The target was DsbH, a disulfide bond reductase from Kordia, possibly represented here by a single domain. The site addressed by the binder, a nanobody, comprised a helix and its neighbouring strand and loops. All structures and binding effects described here were inferred by computation, and none was measured.

Target sequence: MKFFTTLVFSVFLLCNLHAQKEGKHVKTDSHNLRWYLDYQKAKKVSTELEKPMLLFFTGSDWCGACIELEKNYFSKSAFIKLAEKFVLVELDFPRNEKILRKDYIDDYMMLRKKYNAKGFPTVILLDDLGNVIGRVSGYRGKNTKRIYTNLIKAALEAIL

Starting nanobody: QVKLQESGGGLVQPGESLTLSCAVSVRRFSKKNLGWYRQAPGKQREMVASINSDGTTKYLDSVKGRFTVSRDNTKNTVKLQMNSLKPEDTAIYYCNAFLRADGYSSNYWGQGTQVTVSS

Folding the sequences together gives this model.
């Protein structure tokens, strides 16, 4: 009986930490990666930590390839281990206005134009100075893990 | 590329002094917080001394008054002056540079230098 009470308190503490991470500026995904929604805050953190950024251009409610990329690659340990080395930013362009991030969409549109992210998904890798150190677009089927992982590793090695 | 290289370790008698030095090849050295950690066999690595980018220092209680950390932003070095050395100071000493933001930290480590104080 006392172990159930302790477990309940542990869950409560995790929920509190989870709620803080899912605030207005940042969300935590189901694999404990933090995705910044606020690009300006992410850029400041990247500069202050001297840590590269990963920009993920997506359409959460319409982009089938984006959903496949998240399901089949972003959820896997190969990505998660590499993603921990980045300040992650989700730039969502939904069709449903009820889920549109109105406070951030102007920044998202500016970034889409700046990096010429015409197709989704697009992943742009930036160093902490804002220089592009890699880009990859699309879901590549069975080649997705190899193509994305090799690009991300090469980008990280180039800035070491 | 980032590189931290310690020097100045060695074998000494109790009561003697050593100066450890670390050459820190990093961008924006003056913005880094710097530290010295040590690890004795079978023990966890522990902070010995730190000096922040603003010059604020902190010390492990057991070394206060004997050890002094300093930084030179012109030469990109951090030093640890170790006076009145005791056998319990025997450890591998590691140079550290770090940054903090938004609850996270970035850390850079040297490979360490051995300090041995004979009993």
């Amino acid at each position: 009986m006392k172990f159930f009470t302790t477990l309940v308190f542990s869950v409560f503490l995790l929920c509190n930490l989870h709620a803080q991470k899912e605030g207005k500026h940042v969300k935590t995904d189901s694999h404990n990666l933090r995705w910044y929604l606020d690009y300006q805050k992410a850029k400041k953190v990247s500069t202050e930590l001297e840590k590269p950024m990963l920009l993920f251009f997506t359409g959460s409610d319409w982009c089938g390839a984006c959903i496949e990329l998240e399901k089949n690659y972003f959820s896997k340990s190969a990505f998660i281990k590499l993603a921990e080395k980045f300040v992650l930013v989700e730039l969502d362009f939904p069709r449903n206005e009820k889920i549109l991030r109105k406070d951030y969409i102007d920044d998202y549109m500016m970034l889409r134009k700046k990096y010429n992210a015409k197709g989704f998904p697009t992943v742009i890798l930036l160093d902490d100075l804002g220089n592009v150190i890699g880009r990859v677009s699309g879901y590549r089927g069975k080649n997705t893990k190899r193509i994305y992982t090799n690009l991300i590793k090469a980008a990280l090695e180039a800035i070491l | 590329q980032v590189k931290l290289q310690e020097s100045g370790g060695g074998l000494v008698q109790p009561g003697e002094s050593l100066t450890l030095s670390c050459a820190v090849s990093v961008r924006r050295f003056s913005k880094k917080n710097l530290g010295w950690y040590r690890q004795a066999p079978g023990k966890q690595r522990e902070m010995v001394a730190s000096i922040n980018s603003d010059g604020t220092t902190k010390y492990l209680d057991s070394v206060k008054g004997r050890f002094t950390v300093s930084r030179d932003n012109t030469k990109n070095t951090v030093k640890l002056q170790m006076n009145s050395l005791k056998p319990e100071d025997t450890a591998i000493y590691y140079c550290n540079a770090f940054l903090r933001a938004d609850g996270y930290s970035s850390n850079y480590w040297g490979q360490g230098t051995q300090v041995t104080v004979s009993s």

At the start, Arg27, Arg28 and Lys32 of the binder's CDR1 loop formed salt bridges with target Asp128 or Glu50. In CDR3, Leu99 and Ala101 rested against target Leu49, while Asp102 paired with target Arg34 and Lys41. Each round edited the best design so far, termed the parent sequence.

Round 1 put asparagine in place of Arg28 and threonine in place of Asp102, and the modelled association deteriorated sharply. The variant could not be placed reliably on the target. Both edits removed charges that had formed salt bridges, a plausible cause, although their effects were not separated. Neither was kept.

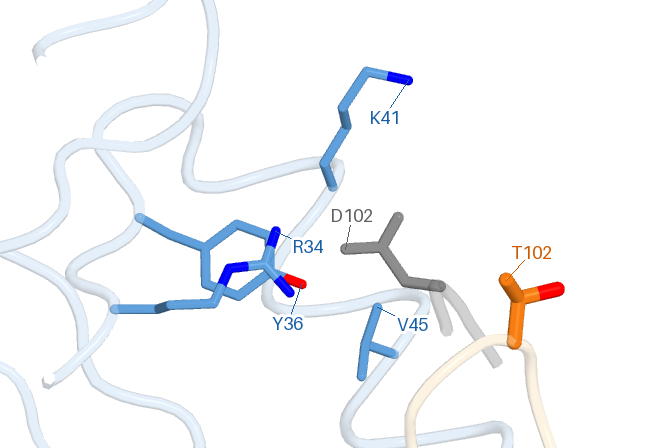
Threonine (new, orange) in place of Asp102 (old, gray), with target Arg34, Tyr36, Lys41 and Val45 in blue. Each close-up shows one of several predicted models, with close polar atoms joined by dashes; the discussion ignores those that don't recur across predictions.

In round 2, with methionine in place of Arg27 and lysine in place of Arg28, predicted binding was greatly reduced. No dependable bound structure emerged, and both edits were discarded. Uncharged methionine could not have preserved the salt bridge from Arg27 to target Asp128, which may have contributed.

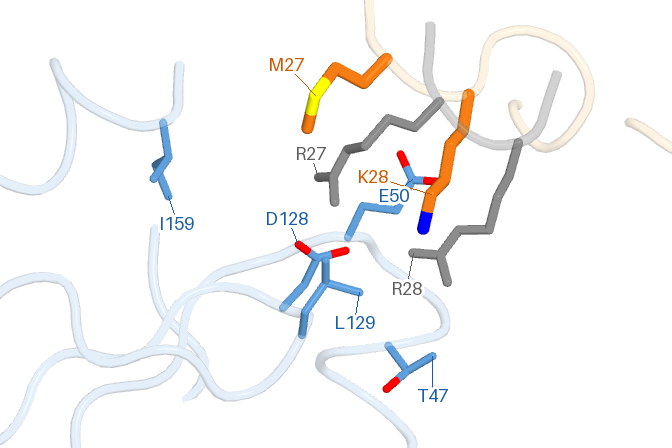
Methionine in place of Arg27 and lysine in place of Arg28, with target Thr47, Glu50 and Asp128.

The round 3 variant, with lysine in place of Arg28 and glutamate in place of Tyr104 in CDR3, was predicted to bind more strongly than the parent sequence. Tyr104 had touched and hydrogen-bonded to target Arg34, whereas glutamate formed salt bridges with target Arg34 and Lys51. Lys28 gave up the arginine's hold on target Glu50. The new charge pairing offered the likelier explanation, but was not tested alone. Both edits were carried forward.

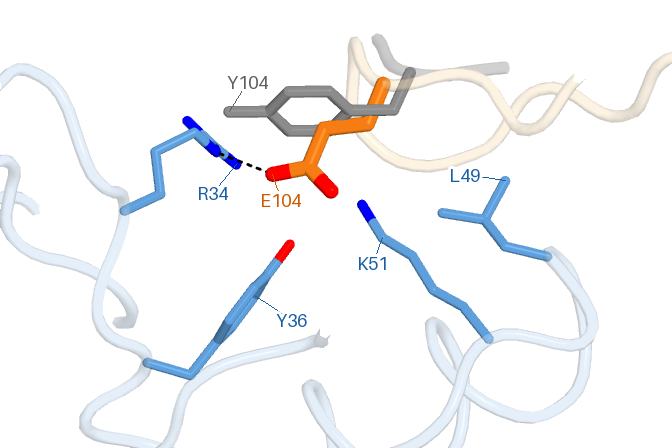
Glutamate in place of Tyr104, with target Arg34, Tyr36, Leu49 and Lys51.

In round 4, computed affinity with isoleucine in place of Ser105 was essentially unaltered. This CDR3 serine had only grazed target Leu49, and isoleucine only grazed target Lys51, so the added hydrophobic surface apparently found little to cover. Binder Arg27 gained a salt bridge to target Glu50, but the edit was not kept.

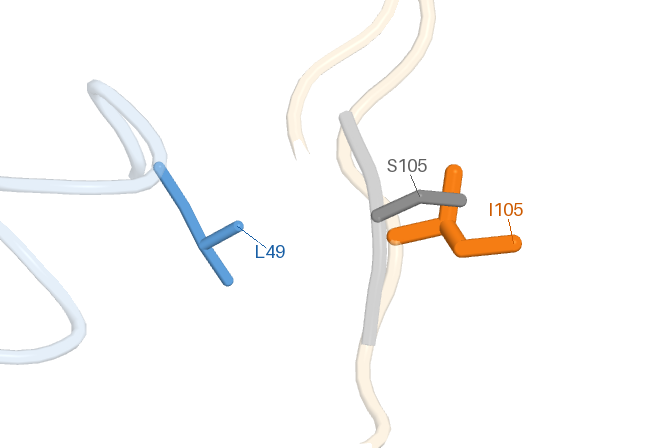
Isoleucine in place of Ser105, with target Leu49.

For round 5, with valine in place of Ala101, binding was expected to be stronger than that of the parent sequence. Alanine had contacted target Leu49, and the branched valine reached Glu48 as well, suggesting a fuller fit against the helix. Backbone hydrogen bonds also appeared from binder Lys28 to target Glu50 and from binder Asp102 to target Tyr36. Valine was retained.

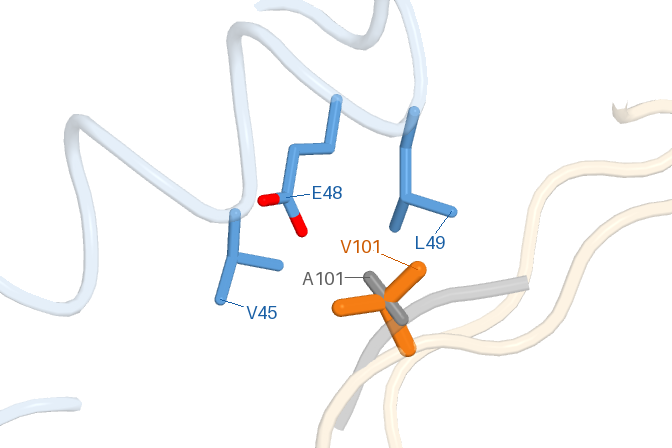
Valine in place of Ala101, with target Val45, Glu48 and Leu49.

With lysine in place of Arg27 in round 6, the modelled association deteriorated. Lysine kept the salt bridge to target Asp128 but lost that to Glu50, and binder Lys28 lost its backbone hydrogen bond. Arginine's broad guanidinium group was probably better able to span both acids, and it stayed.

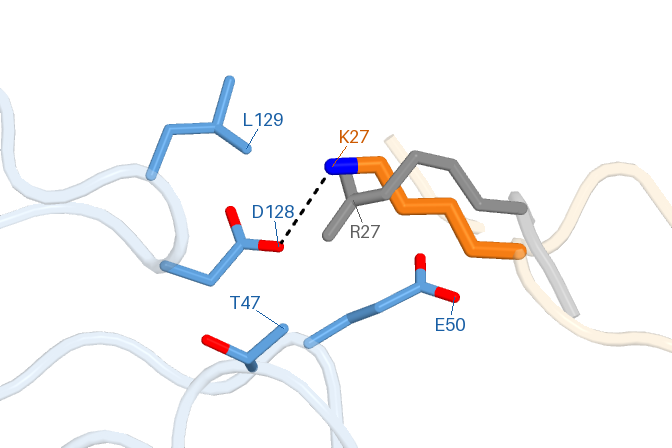
Lysine in place of Arg27, with target Thr47, Glu50, Asp128 and Leu129.

Round 7 put arginine in place of Lys28 and arginine in place of Leu99, after which predicted binding was enhanced. Arg28 added packing against target Glu48 and Glu50 and a hydrogen bond to the Thr47 backbone. Arg99 preserved leucine's contact with target Leu49 while gaining a salt bridge to Glu48 and a hydrogen bond to its backbone. Long, basic side chains appeared to suit this acidic stretch, though neither edit was isolated. Both were adopted.

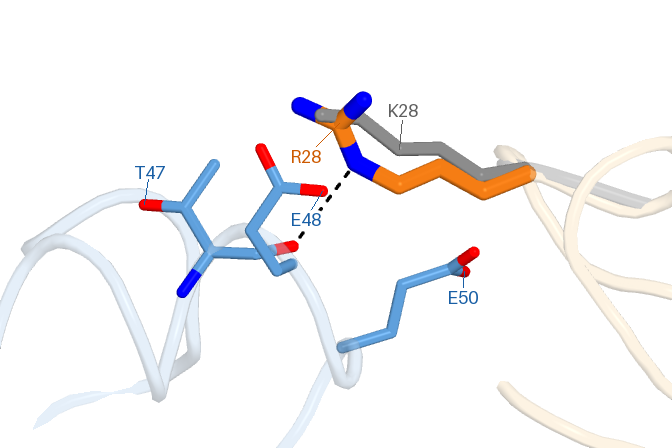
Arginine in place of Lys28, with the old binder laid onto the new pose beside target Thr47, Glu48 and Glu50.

The round 8 variant, with glutamine in place of Arg99 and asparagine in place of Asp102, was predicted to bind less strongly than the parent sequence. Gln99 still touched target Leu49 and Asn102 still hydrogen-bonded to target Tyr36, but their respective salt bridges to target Glu48 and Arg34 were gone. Binder Glu104 also lost its pairing with target Lys51. Neutral amides seemed a poor substitute for charge at one or both positions, and were dropped.

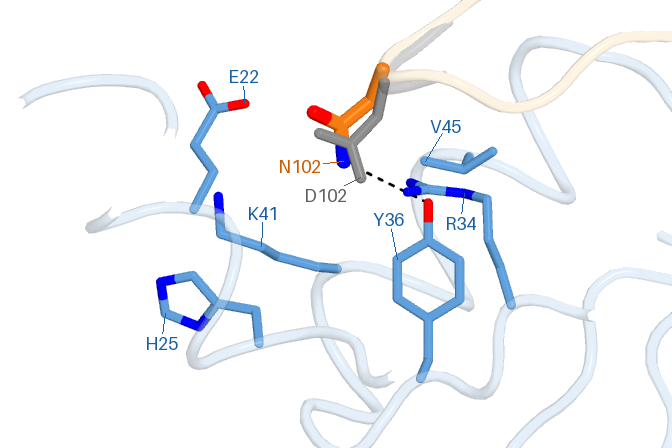
Asparagine in place of Asp102, with target His25, Arg34, Tyr36 and Lys41.

In round 9, aspartate in place of Asn107 left computed affinity about the same. Neither residue made a lasting contact with the target from this CDR3 position, so the new charge presumably had no partner. The parent sequence stood.

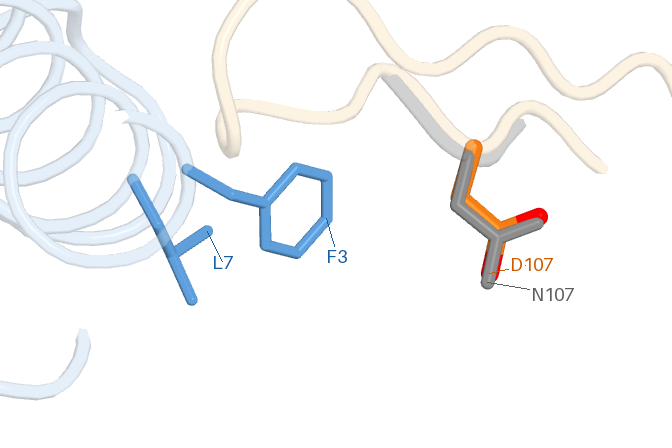
Aspartate in place of Asn107, with target Phe3 and Leu7.

For round 10, with tryptophan in place of Lys32, expected binding exceeded that of the parent sequence. A salt bridge to target Glu50 was exchanged for packing against Leu49. Binder Arg27 picked up bonds to target Glu50 and the Thr47 backbone as Arg28 released those residues, and framework Val2 settled against target Glu50. Covering the leucine with a large ring may have been worth more than the lysine's charge. Tryptophan was carried forward.

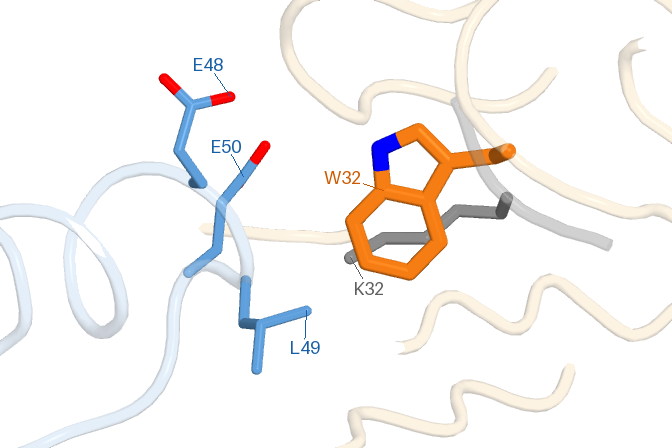
Tryptophan in place of Lys32, with target Glu48, Leu49 and Glu50.

With proline in place of Gly103 in round 11, the modelled association deteriorated severely. Glycine had only brushed target Arg34, and the variant gave no reliable complex to inspect. Proline's rigid backbone may have distorted CDR3 between the binder's Asp102 and Glu104. It was rejected.

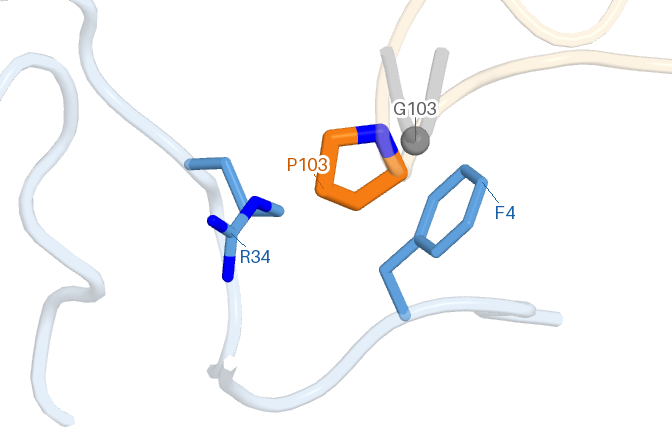
Proline in place of Gly103, with target Phe4 and Arg34.

Round 12 put arginine in place of Gly103, and predicted binding was practically unchanged. Unlike glycine, arginine lay against target Arg34, but this brought positive charges together, and the repulsion may have offset the added contact. Glycine remained.

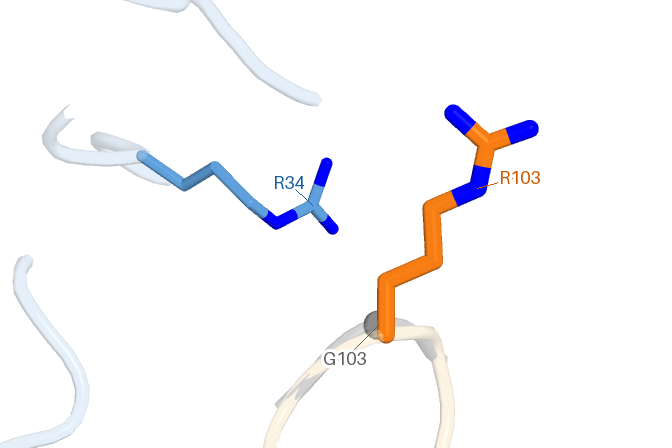
Arginine in place of Gly103, with target Arg34.

The round 13 variant, with histidine in place of Arg27, was modelled as binding more weakly than the parent sequence. Histidine touched target Glu48 and Glu50, but lacked arginine's salt bridges to Glu50 and Asp128 and its hydrogen bond to the Thr47 backbone. Together with the lysine result, this suggested that both charge and the guanidinium shape mattered. Arginine was retained.

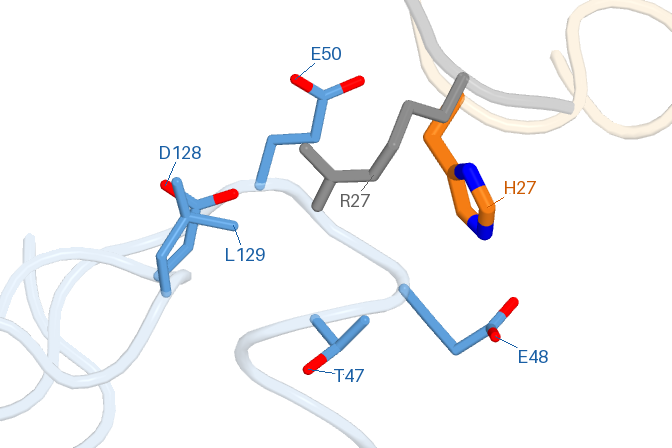
Histidine in place of Arg27, with target Thr47, Glu48, Glu50 and Asp128.

In round 14, alanine in place of Ser106 in CDR3 improved computed affinity. Alanine kept serine's packing against target Leu49 but not its hydrogen bond to that residue's backbone, which binder Tyr108 now supplied. A small nonpolar group may have suited the leucine better while tyrosine met the polar need. The edit was adopted.

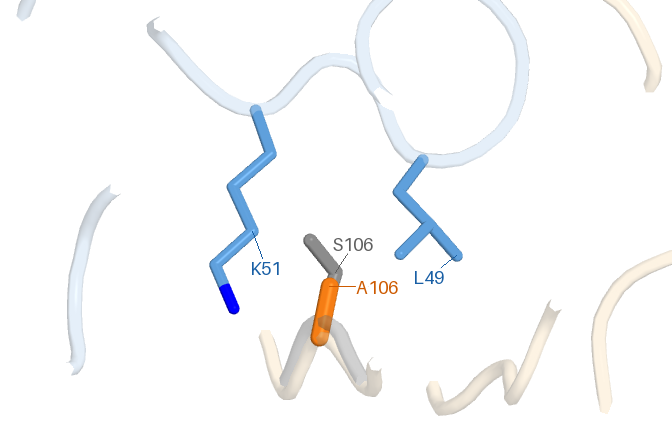
Alanine in place of Ser106, with target Leu49 and Lys51.

For round 15, with tyrosine in place of Trp32 and arginine in place of Ser105, binding was expected to be weaker than that of the parent sequence. Tyrosine scarcely reached target Leu49, and binder Arg28 lost its packing against target Glu48. Arg105 kept serine's backbone hydrogen bond to target Lys51. The smaller ring was thus the likelier cause, though it was not tested alone. Neither edit was kept.

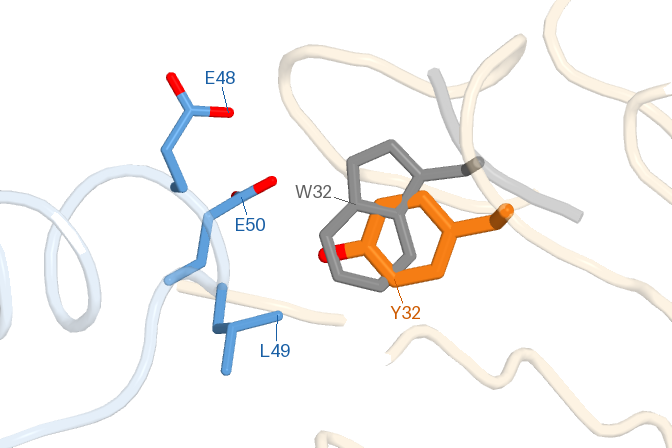
Tyrosine in place of Trp32, with target Glu48, Leu49 and Glu50.

Round 16 put glycine in place of Arg100 and serine in place of Gly103, after which predicted binding fell steeply. Both CDR3 positions had minimal contact with the target before and after. Elsewhere, binder Asp102 lost its salt bridge to target Arg34, Arg27 its hydrogen bond to target Thr47, and Arg28 its packing against target Glu48. This pointed to an indirect effect on loop shape, and the pair was discarded.

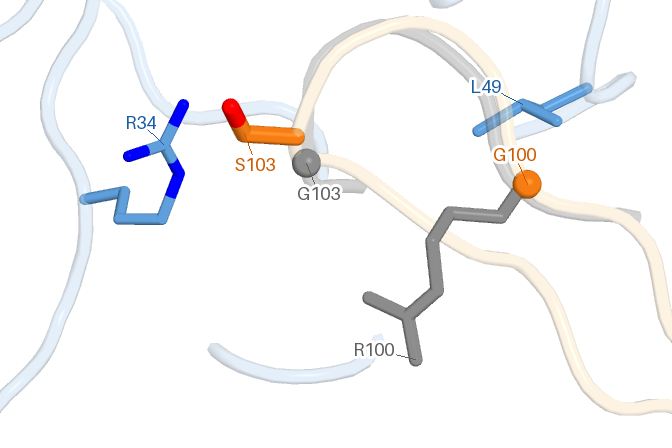
Glycine in place of Arg100 and serine in place of Gly103, with target Arg34 and Leu49.

The round 17 variant, with arginine in place of Trp32, was predicted to bind far less strongly than the parent sequence. Arginine formed a salt bridge to target Glu50 and a hydrogen bond to the Leu49 backbone, but gave up the ring's packing. Binder Arg27 and Tyr108 also lost hydrogen bonds to the target backbone. As with lysine, polar contacts apparently could not replace coverage of the leucine, and tryptophan stayed.

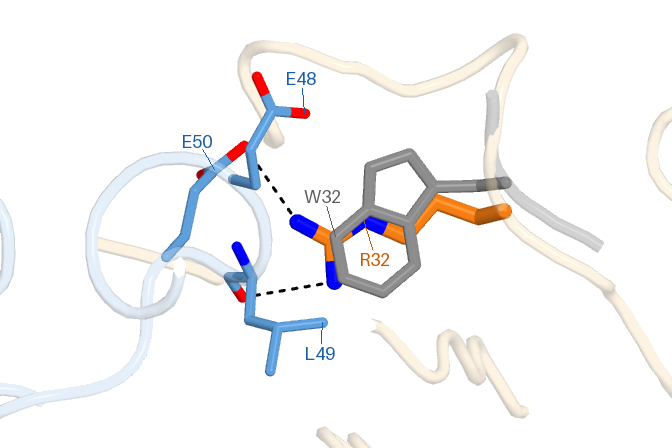
Arginine in place of Trp32, with target Glu48, Leu49 and Glu50.

The best design was that of round 14, which had a confidently modelled interface and was predicted to bind far better than the starting nanobody. It differed by Trp32, Arg99, Val101, Glu104 and Ala106, position 28 having returned to arginine.

Final nanobody: QVKLQESGGGLVQPGESLTLSCAVSVRRFSKWNLGWYRQAPGKQREMVASINSDGTTKYLDSVKGRFTVSRDNTKNTVKLQMNSLKPEDTAIYYCNAFRRVDGESANYWGQGTQVTVSS

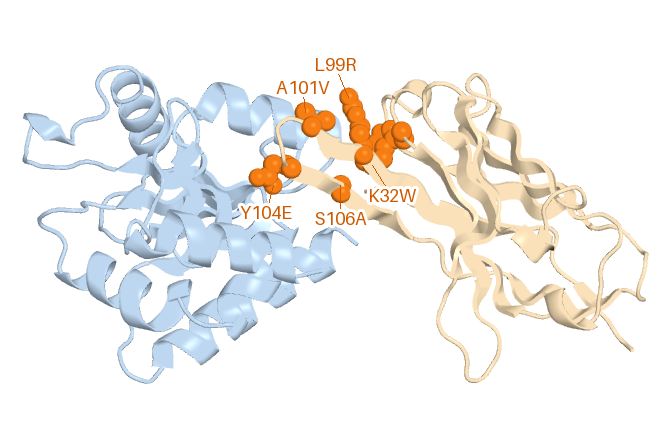
The final complex, with the target in pale blue, the binder in pale orange and side chains that differ from the start as orange spheres.

Overall, the predictions favored a binder that surrounded target Leu49 with nonpolar surface and matched the charges on either side. The leucine was best covered by a large ring at binder position 32, valine at 101 and alanine at 106, with Tyr108 hydrogen-bonding to its backbone. The target's acidic Glu48, Glu50 and Asp128 were met by arginines at binder positions 27, 28 and 99, with the clearest evidence at 27. Its basic Arg34, Lys41 and Lys51 were met by acidic side chains at binder positions 102 and 104, although these were edited only alongside other positions.

The predictions disfavored replacing binder Arg27, even with lysine, placing a basic residue at 32, and neutralizing 99 and 102 together. They also disfavored edits likely to reshape CDR3, namely proline at 103 or glycine at 100 combined with serine at 103, even though those positions hardly touched the target. Isoleucine at 105, aspartate at 107 and arginine at 103 offered no predicted gain.